Interviewer: What is the target, and where does the binder sit on it?

Designer: It is a DUF4154 domain-containing protein from the Telluria group. The site is largely helical, with some strand and loop residues, and it mixes hydrophobic and polar side chains. All structures and binding changes here are computed, not measured.

Interviewer: The target sequence is: MQKTDRQLRSGQCRRRRRGALLLSLLAVWAPRLAAQGVAATAEVKAALVYNFLKFTEWPGDAAGPLVLCVVNPDRRTEAAFAAVHGRTIEQRAIQVRTLAAADSAARCHLLYIHDGGGRELQQLGAGQPALLTVGDRDNFVDAGGAIGLVELDGRMQFKVNLEVMRRGSYKVSAQLLKLAINNR

The starting design, a minibinder of 66 residues, is: MPGMSEALEERLRQLLAQIGMTIDEAVDYMHDEGLREATAQYLSFFFTPEQLREVVEELKREARAR

A model of the two together, with the target as the first chain:
Amino acid sequence: MQKTDRQLRSGQCRRRRRGALLLSLLAVWAPRLAAQGVAATAEVKAALVYNFLKFTEWPGDAAGPLVLCVVNPDRRTEAAFAAVHGRTIEQRAIQVRTLAAADSAARCHLLYIHDGGGRELQQLGAGQPALLTVGDRDNFVDAGGAIGLVELDGRMQFKVNLEVMRRGSYKVSAQLLKLAINNR
Amino acid sequence: MPGMSEALEERLRQLLAQIGMTIDEAVDYMHDEGLREATAQYLSFFFTPEQLREVVEELKREARAR
Repeated sequence: MQKTDRQLRSGQCRRRRRGALLLSLLAVWAPRLAAQGVAATAEVKAALVYNFLKFTEWPGDAAGPLVLCVVNPDRRTEAAFAAVHGRTIEQRAIQVRTLAAADSAARCHLLYIHDGGGRELQQLGAGQPALLTVGDRDNFVDAGGAIGLVELDGRMQFKVNLEVMRRGSYKVSAQLLKLAINNR
Repeated sequence: MPGMSEALEERLRQLLAQIGMTIDEAVDYMHDEGLREATAQYLSFFFTPEQLREVVEELKREARAR
């Protein structure tokens, strides 16, 4: 292959881009396919967090609500977690609360940190052993969170930090831990 | 799945796929009480109570047949 083939590829890339542009425009004007893949992410996250609540035992009095706190949600995340509010686990109602900052989490059982990590975890400080932390950024577990949601090939999975969990006063079930991608 | 419409089965497949699960895995999970309950609770966010009963019963029936 000659050096001129590289230059012809550049010129044909312009003509090929018109062909590829037509395919791209068809993909852009097919919102049903995009809606099927993207529209479910916040709802899937909320459904998984419900399972994290359900398969965790908290210390202390079994009376009163299970408090799920959500830090700095966007509109879709807030709406998705509204579907968790008022559901019950062993006769305890789930109360979903929106927080502006993580340092207001003192009475939460689970703290969901939307699009955050190390900064929010630092704001909590150390003395929160009864608080299960969940985040949806890729490095949340590496930043010191207990459960991190991760998306792999369009599929919502999760990682766990067993060291953080061992220091917690809550107990996450073995069945749930087996489903974590870093504990298989 | 013989006890489930094609549309319901396809929706089940899509919902499970979003968490990296196949229908065959969901069938296998019916043998463990904890995994069965976790699967049903996840699906409860996306199906009506009637659809959820139909789906879970069909998964359980398939699990017994294997």

Each trial mutates the parent sequence, meaning the best design so far. What does Y42F do, in the binder's third helix?

Designer: It is predicted to impair binding. The binder's Tyr42 rests against the target's Ala47, and phenylalanine also reaches the target's Val44 and Leu48. However, the pose shifts, and the binder's Gln41 loses contact with the target's Lys54. Removing the hydroxyl may let the ring settle differently at a cost to the wider fit.

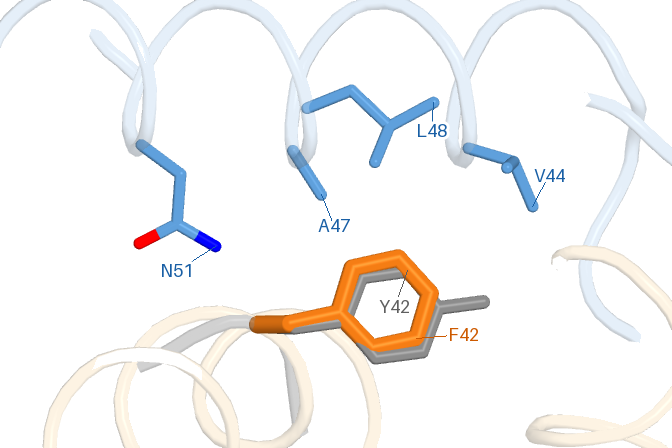
Y42F near the target's Val44, Ala47, Leu48 and Asn51, with the old binder laid onto the new pose, the old side chain gray, the new one orange and target residues blue. These views use one predicted model apiece and draw its polar contacts as dashes; the text follows the consensus of the predictions, so the two can differ.

Interviewer: What about I19F, in the first helix?

Designer: Predicted affinity falls sharply. The binder's Ile19 lies against the target's Leu48, whereas the phenylalanine variant cannot be placed reliably on the target. Both side chains are hydrophobic, so I infer that the rigid ring has an unsuitable size or shape.

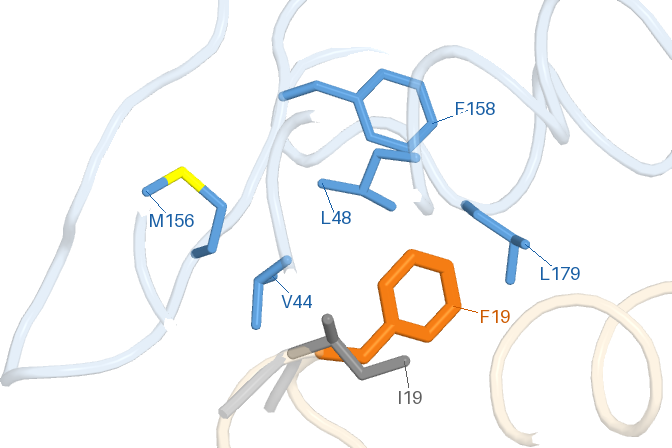
I19F with the target's Val44, Leu48, Met156, Phe158 and Leu179.

Interviewer: And M4L, in a loop near the binder's amino terminus?

Designer: It comes out ahead in the prediction and enters the parent sequence. Neither methionine nor leucine keeps a steady contact with the target there, so the contacts do not explain the gain.

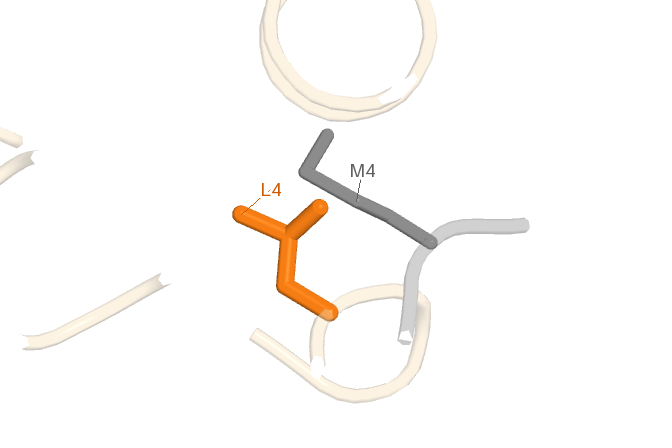
M4L on the binder, with no target residue close enough to draw.

Interviewer: How does L15V fare, in the first helix?

Designer: It is expected to reduce affinity, so leucine stays. The binder's Leu15 grazes the target's Gly37 and Ala39. The shorter valine loses those contacts, and the binder's Gln18 also stops resting on the target's Ala39. Leucine's extra reach may help seat the helix against this target loop.

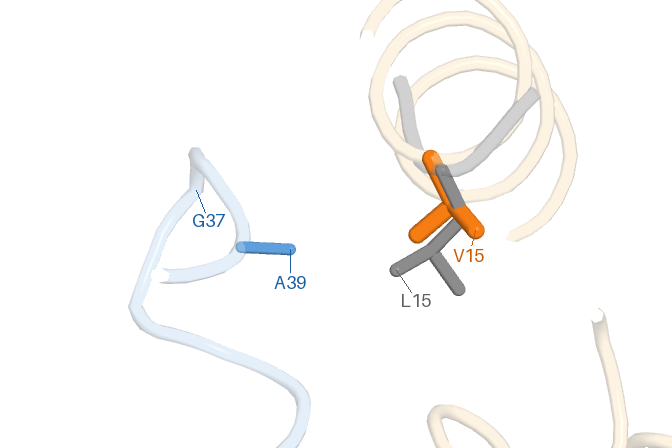
L15V beside the target's Gly37 and Ala39.

Interviewer: What happens with V56M, in the fourth helix?

Designer: Predicted binding is about the same, and the mutation is not kept. Neither the branched valine nor the longer, flexible methionine engages the target consistently, which fits a position outside the interface.

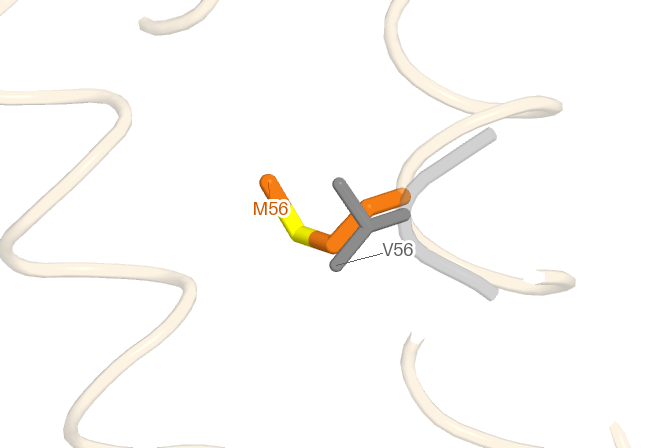
V56M on the binder, with no target residue near enough to show.

Interviewer: What does I19Y do?

Designer: It comes out far behind in the prediction. The binder's Ile19 meets the target's Leu48, but with tyrosine no dependable arrangement of the complex emerges. Together with the phenylalanine result, this suggests that the spot suits a compact aliphatic side chain better than an aromatic one.

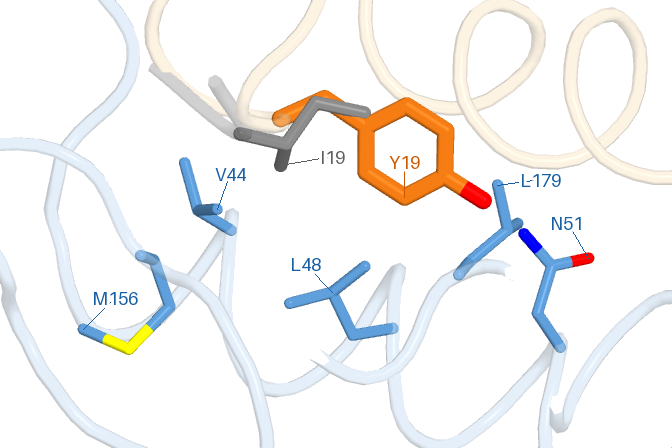
I19Y laid onto the earlier design's pose, with the target's Val44, Leu48, Asn51, Met156 and Leu179.

Interviewer: And A38G, in the third helix?

Designer: That is predicted to impair binding severely. The binder's Ala38 touches the target's Phe55, and its backbone hydrogen-bonds to the target's Asn51. With glycine, the binder's placement becomes uncertain. Glycine removes the methyl group and tends to destabilize helices, and either effect could contribute.

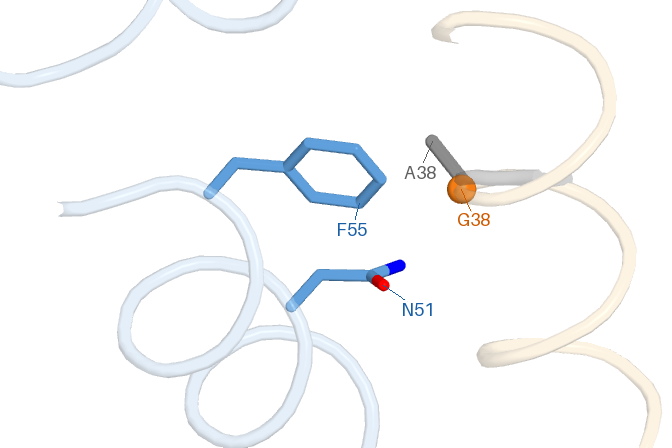
A38G laid onto the earlier design's pose, with the target's Asn51 and Phe55.

Interviewer: What about A38S at the same position?

Designer: It is far inferior by the score, so alanine stays. Serine keeps both the backbone hydrogen bond to the target's Asn51 and the contact with its Phe55, so the contacts alone give no reason. A plausible cost is burying a polar hydroxyl against a hydrophobic surface.

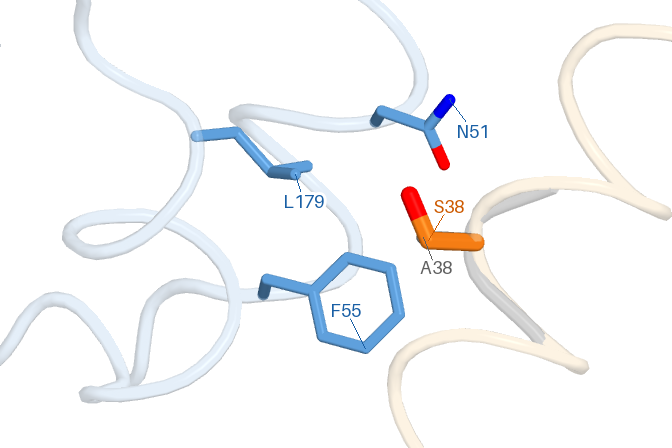
A38S with the target's Asn51, Phe55 and Leu179.

Interviewer: How does D32H do, in the loop before the third helix?

Designer: Predicted affinity falls steeply. The binder's Asp32 only brushes the target's Gln175, and histidine has no lasting target contact. Meanwhile, the binder's Gly34 gains a backbone hydrogen bond to that glutamine. These small changes do not account for so large a loss.

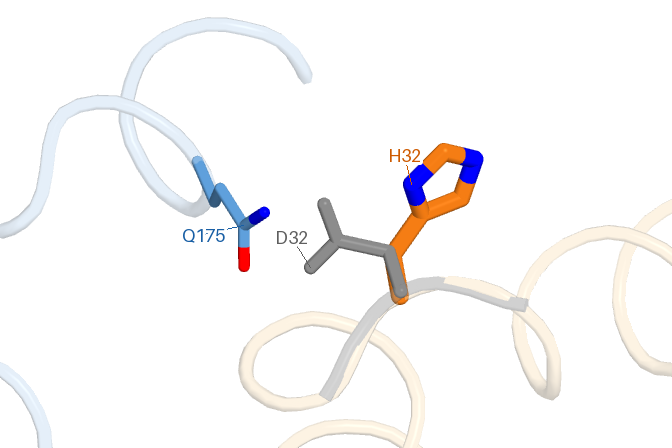
D32H near the target's Gln175.

Interviewer: What is the result of Q41G, in the third helix?

Designer: It is predicted to improve binding and joins M4L in the parent sequence. The binder's Gln41 leans on the target's Tyr50 and hydrogen-bonds to it, while glycine just skims Tyr50 and Asn51. The binder's Ser44 gains a backbone hydrogen bond to the target's Arg87, and the binder's Phe45 reaches the target's Ala83. The binder's Glu37 loses its contact and salt bridge with the target's Lys54. Removing the side chain may let this end of the helix settle closer, outweighing the lost polar bonds.

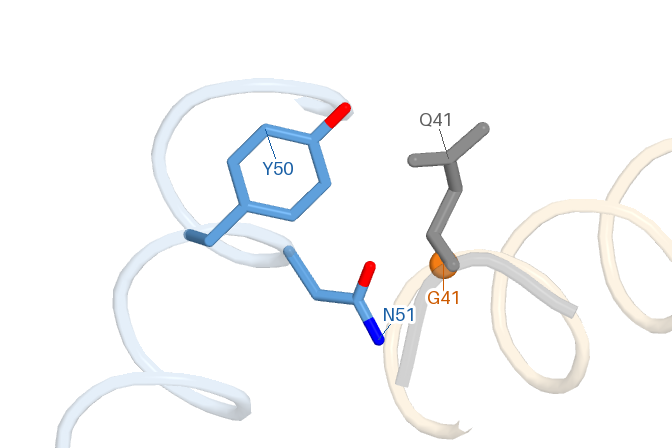
Q41G facing the target's Tyr50 and Asn51.

Interviewer: And F46R, further along that helix?

Designer: It is expected to reduce affinity greatly. The binder's Phe46 nestles among the target's Ala39, Glu43, Val44 and Ala47, while arginine keeps only a glancing contact with Val44. The binder's Gln18 also loses its packing against the target's Val38 and Ala39, and its hydrogen bond to the Ala39 backbone. A flexible, charged chain apparently cannot replace the ring, even with a glutamate nearby.

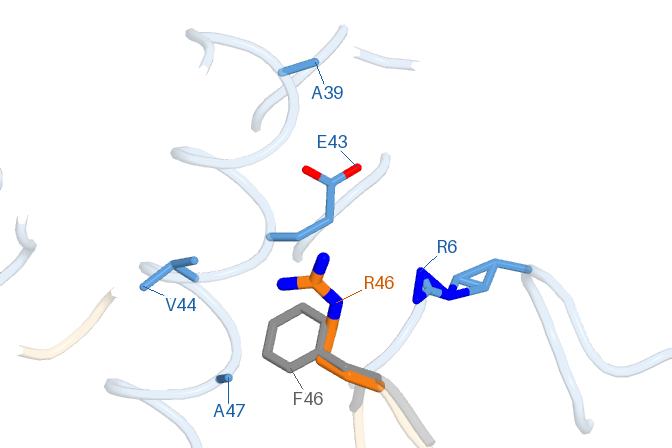
F46R with the target's Arg6, Ala39, Glu43, Val44 and Ala47.

Interviewer: Back in the loop, what does D32L do?

Designer: It comes out level in the prediction, and aspartate stays. Both side chains lightly touch the target's Gln175, and with leucine the binder's Gly34 and Leu35 gain backbone hydrogen bonds to it. The negative charge seems dispensable in this parent sequence, so charge loss alone is a doubtful explanation for the histidine result.

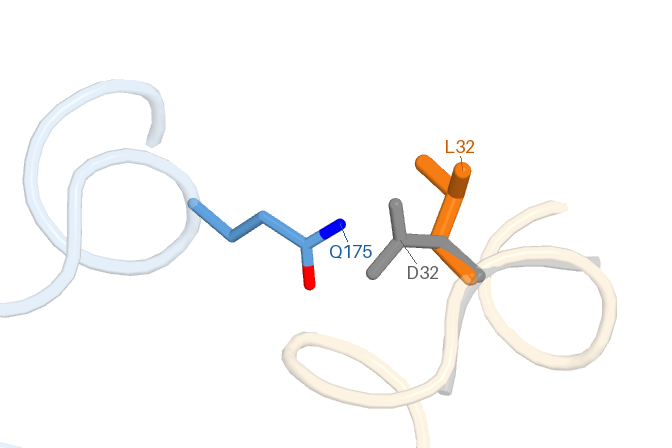
D32L near the target's Gln175.

Interviewer: What happens with A38I?

Designer: Predicted affinity rises, and the parent sequence becomes M4L/Q41G/A38I. Isoleucine keeps alanine's backbone hydrogen bond to the target's Asn51 and its contact with Phe55, and extends to the target's Gln175, Leu176 and Leu179. It appears to fill a largely hydrophobic space that alanine leaves partly empty. A preference for nonpolar bulk would also fit the losses with glycine and serine.

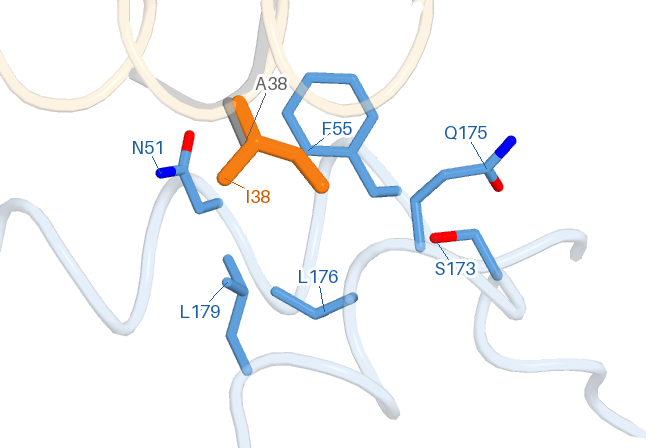
A38I with the target's Asn51, Phe55, Ser173, Gln175, Leu176 and Leu179.

Interviewer: How does I38L compare?

Designer: The two are about equal by the score, so isoleucine remains. Leucine preserves the backbone hydrogen bond and the contacts with the target's Phe55, Gln175 and Leu176, trading contact with Leu179 for packing against Asn51. Where the side chain branches seems to matter little.

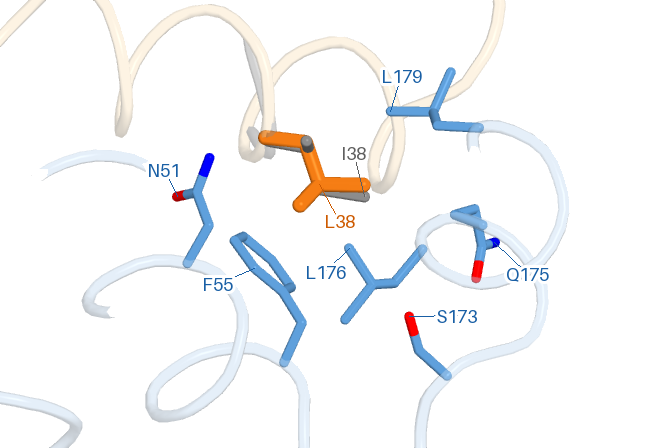
I38L with the target's Asn51, Phe55, Ser173, Gln175, Leu176 and Leu179.

Interviewer: And I38W?

Designer: Predicted affinity holds about steady, and the parent sequence is unchanged. Tryptophan keeps the backbone hydrogen bond and still meets the target's Phe55, Leu176 and Leu179. It leaves Gln175 and presses against the target's Asn51, Phe52 and Phe158. The binder's Glu37 regains its salt bridge to the target's Lys54 but loses touch with Phe55. There seems to be room for a large ring, though no net benefit.

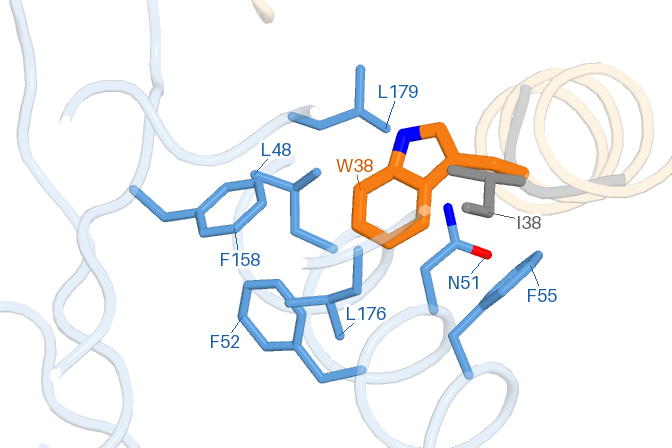
I38W with the target's Leu48, Asn51, Phe52, Phe55, Phe158, Leu176 and Leu179.

Interviewer: What about Q14M, in the first helix?

Designer: It leaves predicted binding much as it is and is not carried forward. The binder's Gln14 grazes the target's Gly37 and Val38, and methionine sits more fully against them. However, the binder's Arg11 loses its hydrogen bond to the backbone of the target's Gln36, so the effects may cancel.

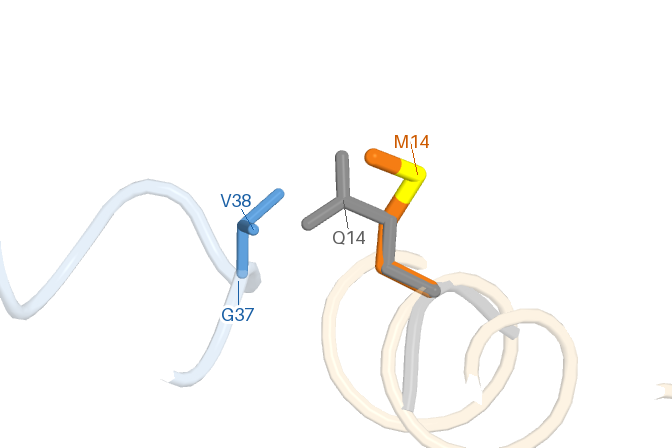
Q14M beside the target's Gly37 and Val38.

Interviewer: How does L35T fare, in the third helix?

Designer: The prediction is roughly a tie, so leucine stays. The binder's Leu35 contacts the target's Gln175 and Leu179, while the smaller, more polar threonine reaches only Gln175. The hydrogen bond from the binder's Arg11 to the target's Gln36 also disappears. Neither lost contact appears essential in this parent sequence.

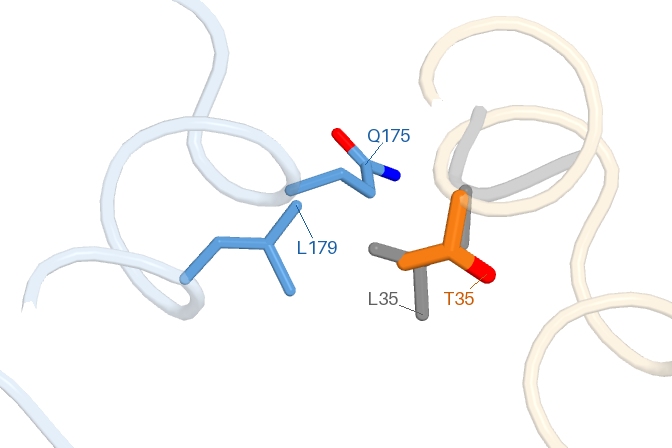
L35T with the target's Gln175 and Leu179.

Interviewer: What does a trial of I19Y give on the current parent sequence?

Designer: It comes out behind in the prediction and is not kept. This time tyrosine rests against the target's Leu48, as isoleucine does, and the binder's Tyr42 gains contact with that leucine too. The contacts do not explain the loss, though a poorer fit for aromatic rings remains plausible. The penalty is milder than before, perhaps because the rest of the interface now holds the binder in place.

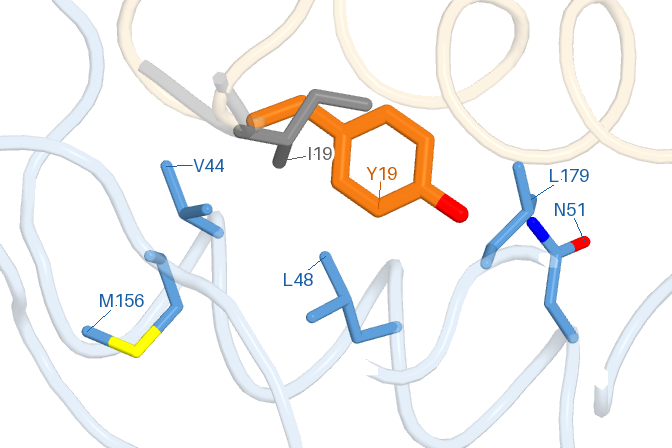
I19Y with the target's Val44, Leu48, Asn51, Met156 and Leu179.

Interviewer: Which design ranks highest overall?

Designer: M4L/Q41G/A38I, which is far superior to the start by the score and has a confidently predicted interface. Its sequence is: MPGLSEALEERLRQLLAQIGMTIDEAVDYMHDEGLREITAGYLSFFFTPEQLREVVEELKREARAR

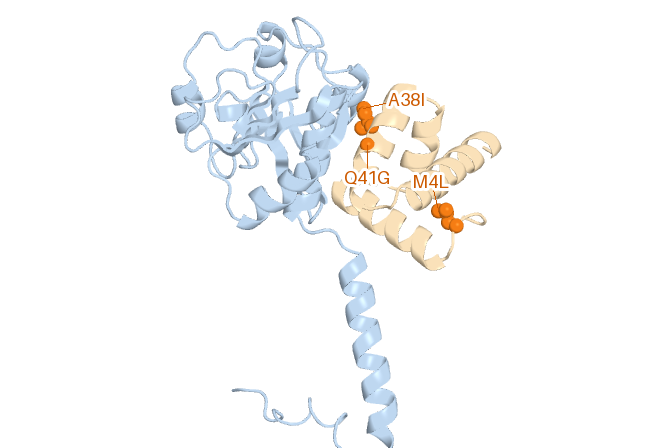
The whole final complex, with the target pale blue, the binder pale orange and the side chains that differ from the start as orange spheres.

Interviewer: What does this target want from a binder?

Designer: The predictions favor a closely fitting, largely hydrophobic face on the binder's third helix. Position 38 does best with a nonpolar side chain larger than alanine against the target's Phe55 and Leu176, and isoleucine, leucine and tryptophan serve about equally. Glycine is preferred to glutamine at 41, opposite the target's Tyr50. Tyrosine is preferred to phenylalanine at 42, and phenylalanine to arginine at 46, over the target's Val44 and Ala47. The binder's Ser44 and Phe45 engage the target around Arg87, though no trial varies them.

In the binder's first helix, the predictions favor Leu15 beside the target's loop and Ile19 against the target's Leu48. The binder's Gln18, also unvaried, hydrogen-bonds to the backbones of the target's Ala39 and Met156. Leucine is favored at binder position 4 for no evident reason.

In the binder, they argue against aromatic rings at 19, glycine or serine at 38, arginine at 46, histidine at 32 and valine at 15. Added contacts alone do not reliably raise predicted affinity, so match each side chain's size and polarity to the part of the target it faces.